The target was a DUF1214 domain-containing protein from Actinomycetes, and the sequence used may represent a single domain of it. Its binding site combined a largely hydrophobic stretch of β-strands with surrounding loops rich in glycine and aspartate. The binder was a helical miniprotein of 72 residues. All structures and binding outcomes described here came from computational prediction, and none was measured experimentally.

Target sequence: MRHTIEVYVDPGIRIDNGWLVDPNIGVYGDDYLRRASTAAKGLGANRPESAAYPTLFAAADDDGIPTRYRLTFAPGQAPPVDAFWSVTAYDGDGFLVPNDAEIYSVGHRIPVPPAPDGSLVLVIQHADPGPGVPAGSWLPIPDRGTFSLTLRLYAPRTEVLDGSWHPPPLVPVP

Starting binder sequence: SKLRKAFVRRFVRLMRLFKTANKDQKKKIKKAVKKLIREFKKNKSKLSEFFYTQIFKFLTVFLKQIEKALKQ

The predicted pose of the binder on its target:
Amino acid sequence: MRHTIEVYVDPGIRIDNGWLVDPNIGVYGDDYLRRASTAAKGLGANRPESAAYPTLFAAADDDGIPTRYRLTFAPGQAPPVDAFWSVTAYDGDGFLVPNDAEIYSVGHRIPVPPAPDGSLVLVIQHADPGPGVPAGSWLPIPDRGTFSLTLRLYAPRTEVLDGSWHPPPLVPVP
Amino acid sequence: SKLRKAFVRRFVRLMRLFKTANKDQKKKIKKAVKKLIREFKKNKSKLSEFFYTQIFKFLTVFLKQIEKALKQ
């Protein structure tokens, strides 16, 4: 076997605000849907069965001190999708993060309530942030090691693929 | 597992360092990323296909960004 990489890396794959964005979006769960998507290429990216999975990796701690993060979609900057979106956290082994609140993703089944200014603020940290943070805004992560976030975008609009919309950076907070 | 945690922690650290790196530091980061890619390929069979694919894409794109920055 060659020493070369077996995974093709499309030249359009980019890191955008720390997110890996792959413009070769997958057709979720159906070969027929992939054939239909291929036949419709050149008509735009708003195919109903298409999905994109921007992926981000980060440290869960700094020298044993759990790191807290915020992910903020500015007003009018929610992910541009025709179906729905969500954010899911995975531990350093690629499994869902066990937690007593049984919160594994936010944005779809658990909607993120907007702040008064219209922004969507996700509180991404191990510890429950307490009653001052709205239900649906907290996404638990591990208290140590690394974690990943998958931003699931179902029926993403053209702006996701061409880069005119940017996923927000994951920002550590004190 | 421990192997995956080590790779992710290393490249997350390199990405943080790159944000404020000067030209000499970018050259060092480039060498470190090339080494990390070689080690990562050697351990492909120890990682899930999804995890391997996403990390490998990250490292490859990051290396291209460093190379572009060094040509400026």

In the starting model, the binder's first helix lay against target F57, A58 and T146, with binder R4 and R9 forming salt bridges to target D93 and D61, respectively. Its third helix ran from target F57 across L20 and I15 to V7 and V9. Each round edited the best design so far, termed the parent sequence, and was compared with it.

In the first round, R9->K was computed to be neutral for binding. The arginine, in the first helix, had paired with target D61 and hydrogen-bonded to the backbone of target G145. Lysine kept the positive charge but made neither interaction, resting instead against target T146. The arginine's polar contacts therefore seemed replaceable, but the edit offered no advantage and was not kept.

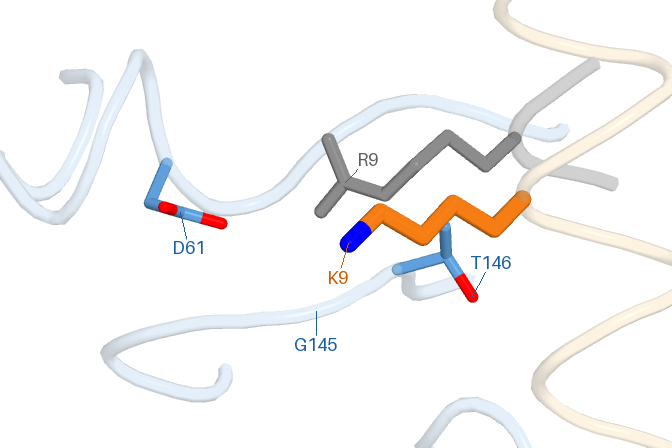
Binder edit R9->K beside target D61, G145 and T146, with the old side chain in gray, the new one in orange and target residues in blue. The close-ups each come from a single predicted structure, whose polar contacts are dashed; a bond that most other predictions lack is treated as absent in the text.

With I55->D, predicted binding came out far weaker than for the parent sequence. The isoleucine, in the third helix, had lain against the ring of target F57, and the variant could not be placed reliably on the target. Aspartate is costly to strip of water, so it was probably a poor substitute for a hydrocarbon side chain at this nonpolar contact.

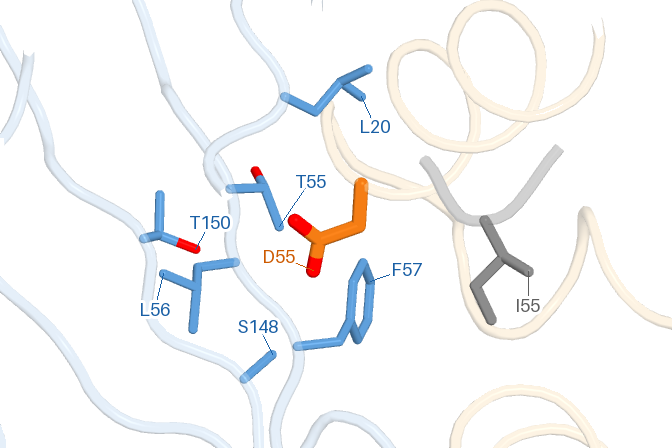
Binder edit I55->D, superimposed on the parent's pose, near target L20, T55, L56 and F57.

Q54->R + Q65->R gave a worse predicted binder. In the third helix, Q54 had hydrogen-bonded to target T55, while Q65 had only grazed target I15. The longer, charged arginines may have suited these uncharged partners poorly, but the model offered no dependable arrangement to inspect, and the loss could not be assigned to either edit.

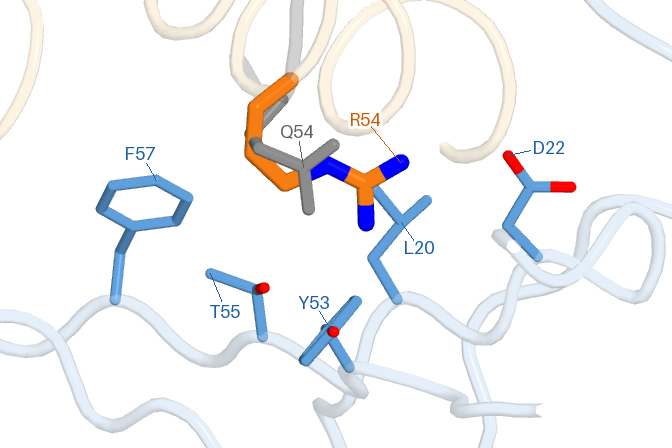
Binder edit Q54->R, overlaid on the parent's pose, with target L20, D22, Y53, T55 and F57.

The computed effect of V61->F on binding was strongly negative. The binder's valine had nestled against target I13, R14 and I15, and with phenylalanine the position of the binder became uncertain. Both residues are hydrophobic, which suggested that the ring was too large for the space between the third helix and the target.

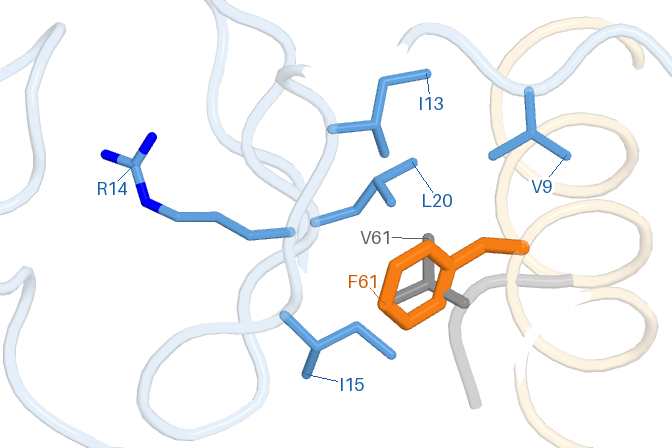
Binder edit V61->F among target V9, I13, R14, I15 and L20.

With F11->A, modelled binding was about equal to that of the parent sequence. The phenylalanine had reached from the first helix to target F57, whereas alanine made no lasting contact. Elsewhere, binder Q54 gained a hydrogen bond to the backbone of target Y53, and binder R4 lost one to the backbone of target D93. The ring appeared dispensable, perhaps because other binder residues also covered target F57. The parent sequence was retained.

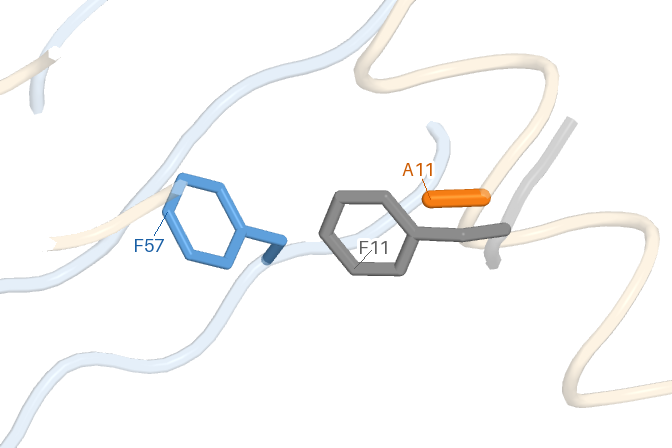
Binder edit F11->A opposite target F57.

Y52->F produced no appreciable change in predicted binding. Both rings lay against target V7, and the hydroxyl removed from this third-helix residue had shown no hydrogen bond to the target. The contact evidently needed nothing that phenylalanine lacked, and the edit was not carried forward.

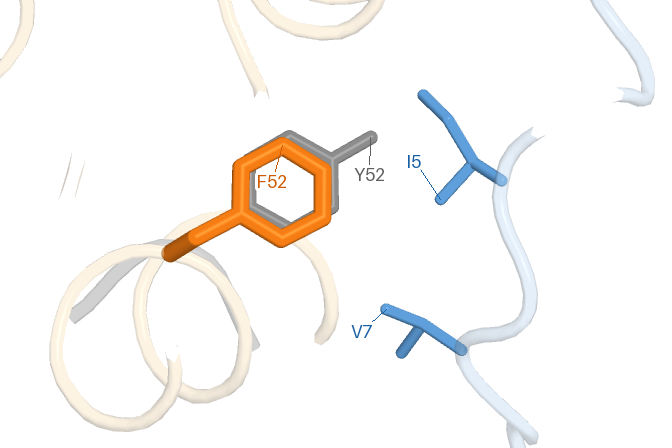
Binder edit Y52->F next to target I5 and V7.

For V61->H + F62->R, the calculation was strongly unfavorable to binding, and it yielded no trustworthy complex. Binder V61 had fitted against target I13, R14 and I15, with binder F62 at the fringe of that same isoleucine. The edits put a polar ring and a charge beside a hydrophobic patch. Histidine may have crowded the site as phenylalanine seemed to, although its effect could not be separated from that of the arginine.

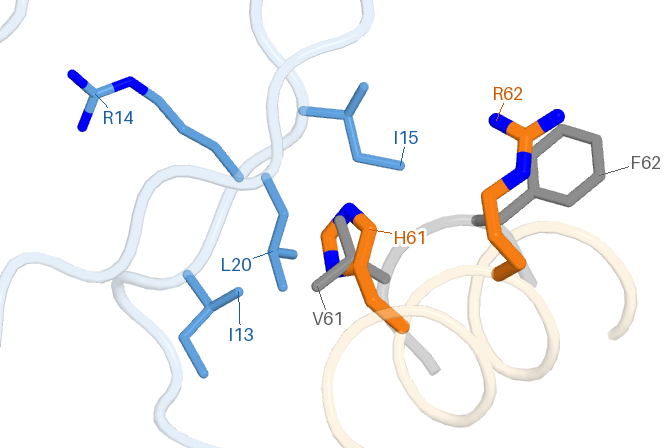
Binder edits V61->H + F62->R facing target I13, R14, I15 and L20.

With V61->L, binding was predicted to be much weaker than for the parent sequence. Leucine preserved the aliphatic character of the valine that had met target I13, R14 and I15, adding just one carbon and moving the branch point outward. Even so, the binder no longer docked convincingly. Every replacement tried here was larger than valine and lacked its β-branch, so size and shape were the likeliest constraints.

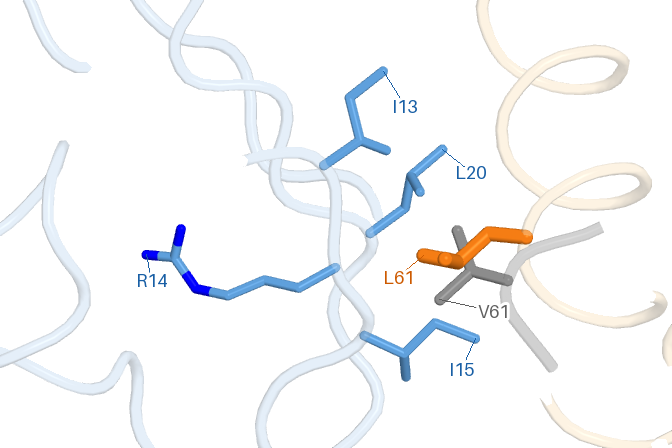
Binder edit V61->L alongside target I13, R14, I15 and L20.

K57->R + F58->W made a far worse binder in the prediction. Binder K57 had lain along target I13 and L20 and formed a salt bridge with target D22. Binder F58 had occupied the middle of the site, among target I15, W19, L20, T55 and F57. Each edit preserved the general chemistry while adding bulk, and the variant found no well-defined placement. Crowding by tryptophan was plausible, but neither edit was tested alone.

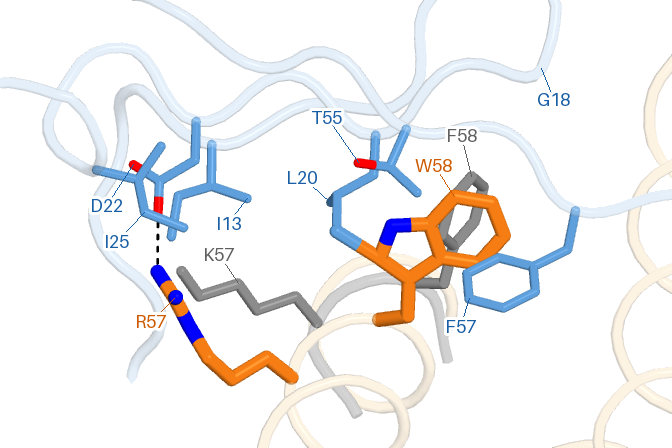
Binder edits K57->R + F58->W with target I13, G18, L20, D22, T55 and F57.

Computed against the parent sequence, Q65->W was negative for binding. The glutamine, near the end of the third helix, had made only marginal contact with target I15, and the tryptophan variant could not be positioned with confidence. So slight an original contact did little to explain the loss, although both variants with a larger residue here had fared worse.

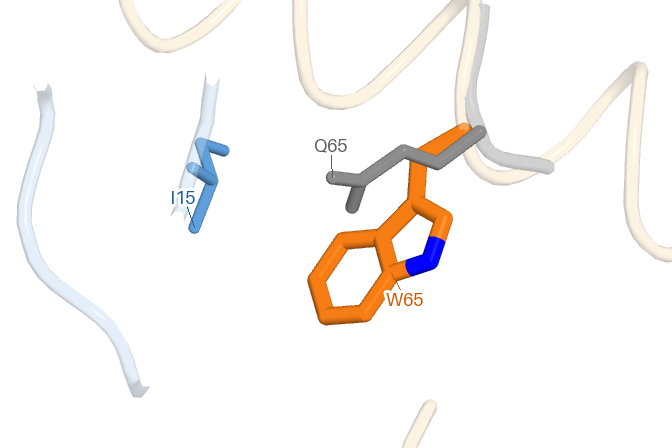
Binder edit Q65->W near target I15.

With K5->L + K64->R, predicted binding came out far stronger than for the parent sequence. In the first helix, K5 had touched target G92, whereas leucine settled against target A59, G145 and T146, a surface of small residues suited to a nonpolar side chain. In the third helix, K64 had lacked a consistent partner. Arginine, whose guanidinium group can donate several hydrogen bonds, engaged the backbone of target D10 and I13 and leaned on target P11.

The binder also shifted, bringing its M15 against target I15 and G18, while its S1 and R4 gave up hydrogen bonds involving the backbone at the target D93 contact. The new contacts may have secured opposite ends of the interface, but their separate contributions were unknown. This variant became the parent sequence.

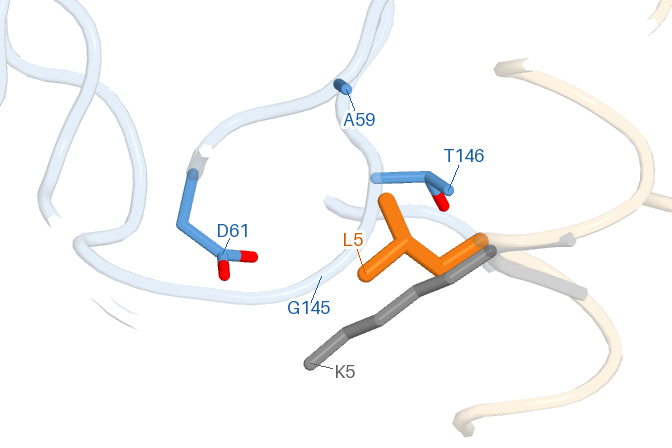
Binder edit K5->L, with the old binder overlaid on the new pose, beside target A59, D61, G145 and T146.

F51->M was predicted to give a much worse binder. Methionine still reached target F57 from the third helix, as phenylalanine had. However, neighboring binder F50 lost its own contact with that ring, and binder S48 lost a hydrogen bond to target D93, although a few contacts appeared elsewhere. A rigid aromatic side chain may have organized this region in a way that flexible methionine could not.

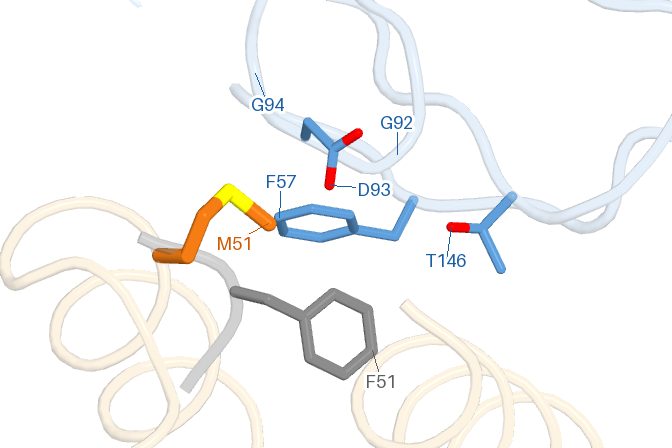
Binder edit F51->M with target F57, G92, D93, G94 and T146.

The computed outcome of T53->I was unfavorable for binding. Isoleucine turned the threonine's glancing approach to target V7 into a definite hydrophobic contact. At the same time, binder R64 lost its hold on target P11 and the backbone of target I13, and binder F50 left target G92. The local gain may have come at the cost of the seating of the third helix as a whole.

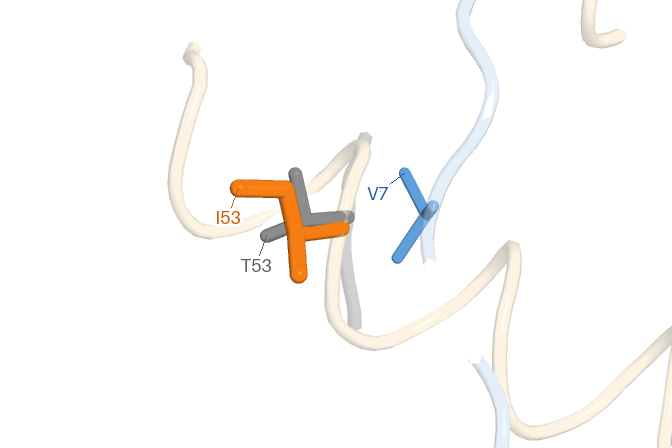
Binder edit T53->I against target V7.

With T60->M, modelled binding roughly matched that of the parent sequence. The threonine had rested on target V9, which the longer methionine only skimmed, and binder R4 gained a hydrogen bond to the backbone of target G92. This third-helix position appeared tolerant, but the edit brought no benefit and was set aside.

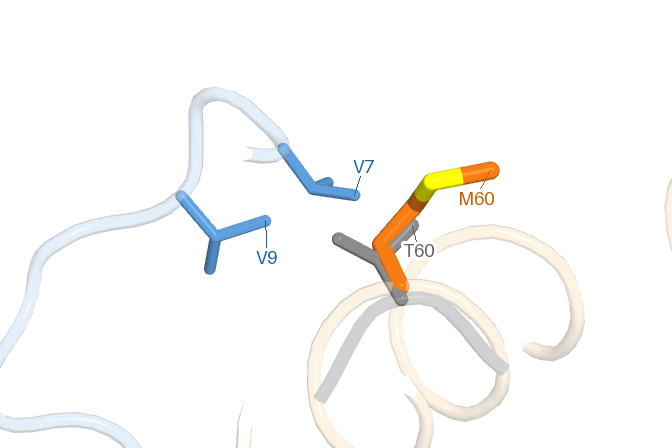
Binder edit T60->M near target V7 and V9.

F51->S + F58->R yielded a far poorer predicted binder. Serine exchanged the ring contact with target F57 for a hydrogen bond to the backbone of target G92. Arginine kept the contacts of binder F58 with target L20 and F57 and hydrogen-bonded to target T55, but no longer reached target I15. Binder I55 also parted from target F57, and binder R64 from target P11 and I13. The new hydrogen bonds apparently could not repay the loss of aromatic surface, though the two edits' shares were unresolved.

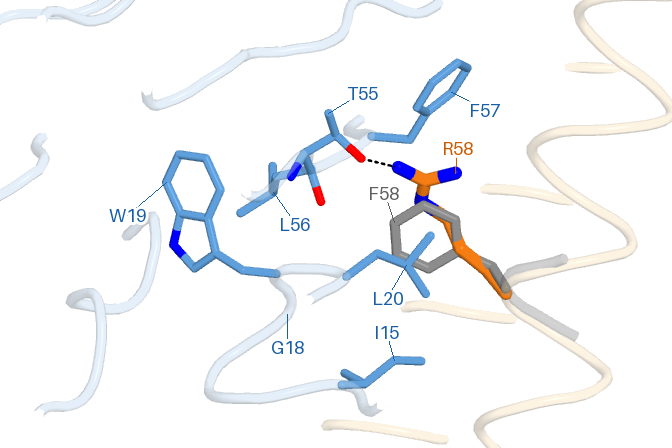
Binder edit F58->R amid target I15, G18, W19, L20, T55 and F57.

For F56->Y + K57->E, the computed effect on binding was negative. Tyrosine maintained the phenylalanine's contact with target V7. The lysine had spanned target V9 and L20, whereas the shorter glutamate reached only the leucine. A negative charge may also have been unwelcome near target D22, the lysine's partner in the starting model, but a cost from the tyrosine hydroxyl could not be excluded.

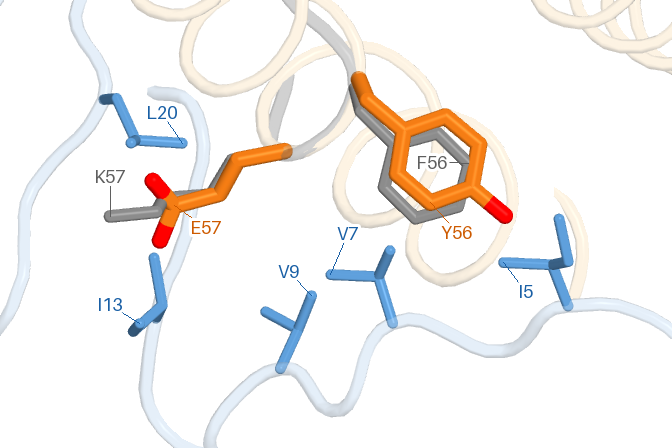
Binder edits F56->Y + K57->E with target I5, V7, V9, I13 and L20.

With F50->W, predicted binding came out stronger than for the parent sequence. The phenylalanine, early in the third helix, had lain over target F57 and the loop of G92, D93 and G94. Tryptophan kept these contacts except that with target G92. Binder V8 regained contact with target F57, while binder S48 lost its hydrogen bond to target D93. The broader indole may have covered the ring and adjoining glycine-rich loop more fully, although the contacts alone did not establish this. The edit was retained.

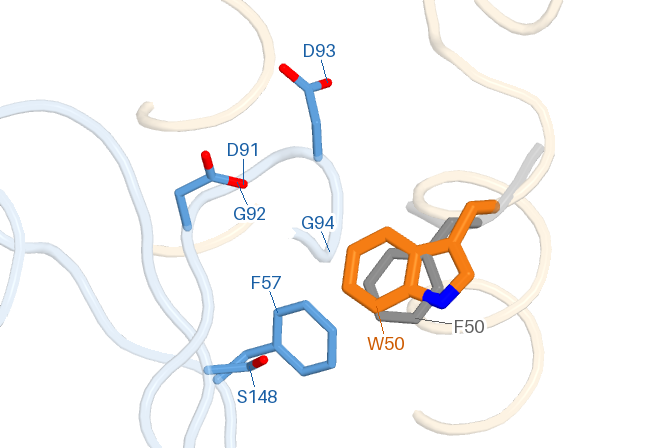
Binder edit F50->W beside target F57, D91, G92, D93 and G94.

The best design overall thus carried K5->L + K64->R + F50->W. It was predicted to bind far better than the starting design, and its interface was modelled with confidence.

Final binder sequence: SKLRLAFVRRFVRLMRLFKTANKDQKKKIKKAVKKLIREFKKNKSKLSEWFYTQIFKFLTVFLRQIEKALKQ

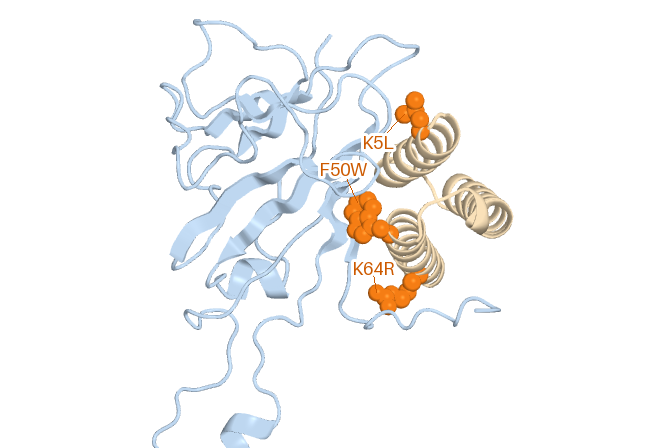
The final complex, with the target in pale blue, the binder in pale orange and the side chains that differ from the start as orange spheres.

Taken together, the predictions favored a hydrophobic core around target F57, I15 and L20. On the binder, this meant tryptophan at position 50, phenylalanine at 51, nonpolar isoleucine at 55 and compact valine at 61, with phenylalanine at 58 never improved upon in the paired edits tried. At the ends of the interface, they favored the combination of binder L5, against target A59, G145 and T146, with binder R64, bonded to the backbone around target D10 to I13. Binder positions 9, 11, 52 and 60 tolerated the substitutions tested. The predictions argued against charged or polar residues in the core, larger side chains at binder positions 61 and 65, and isoleucine at 53, and, less conclusively, against replacing binder K57.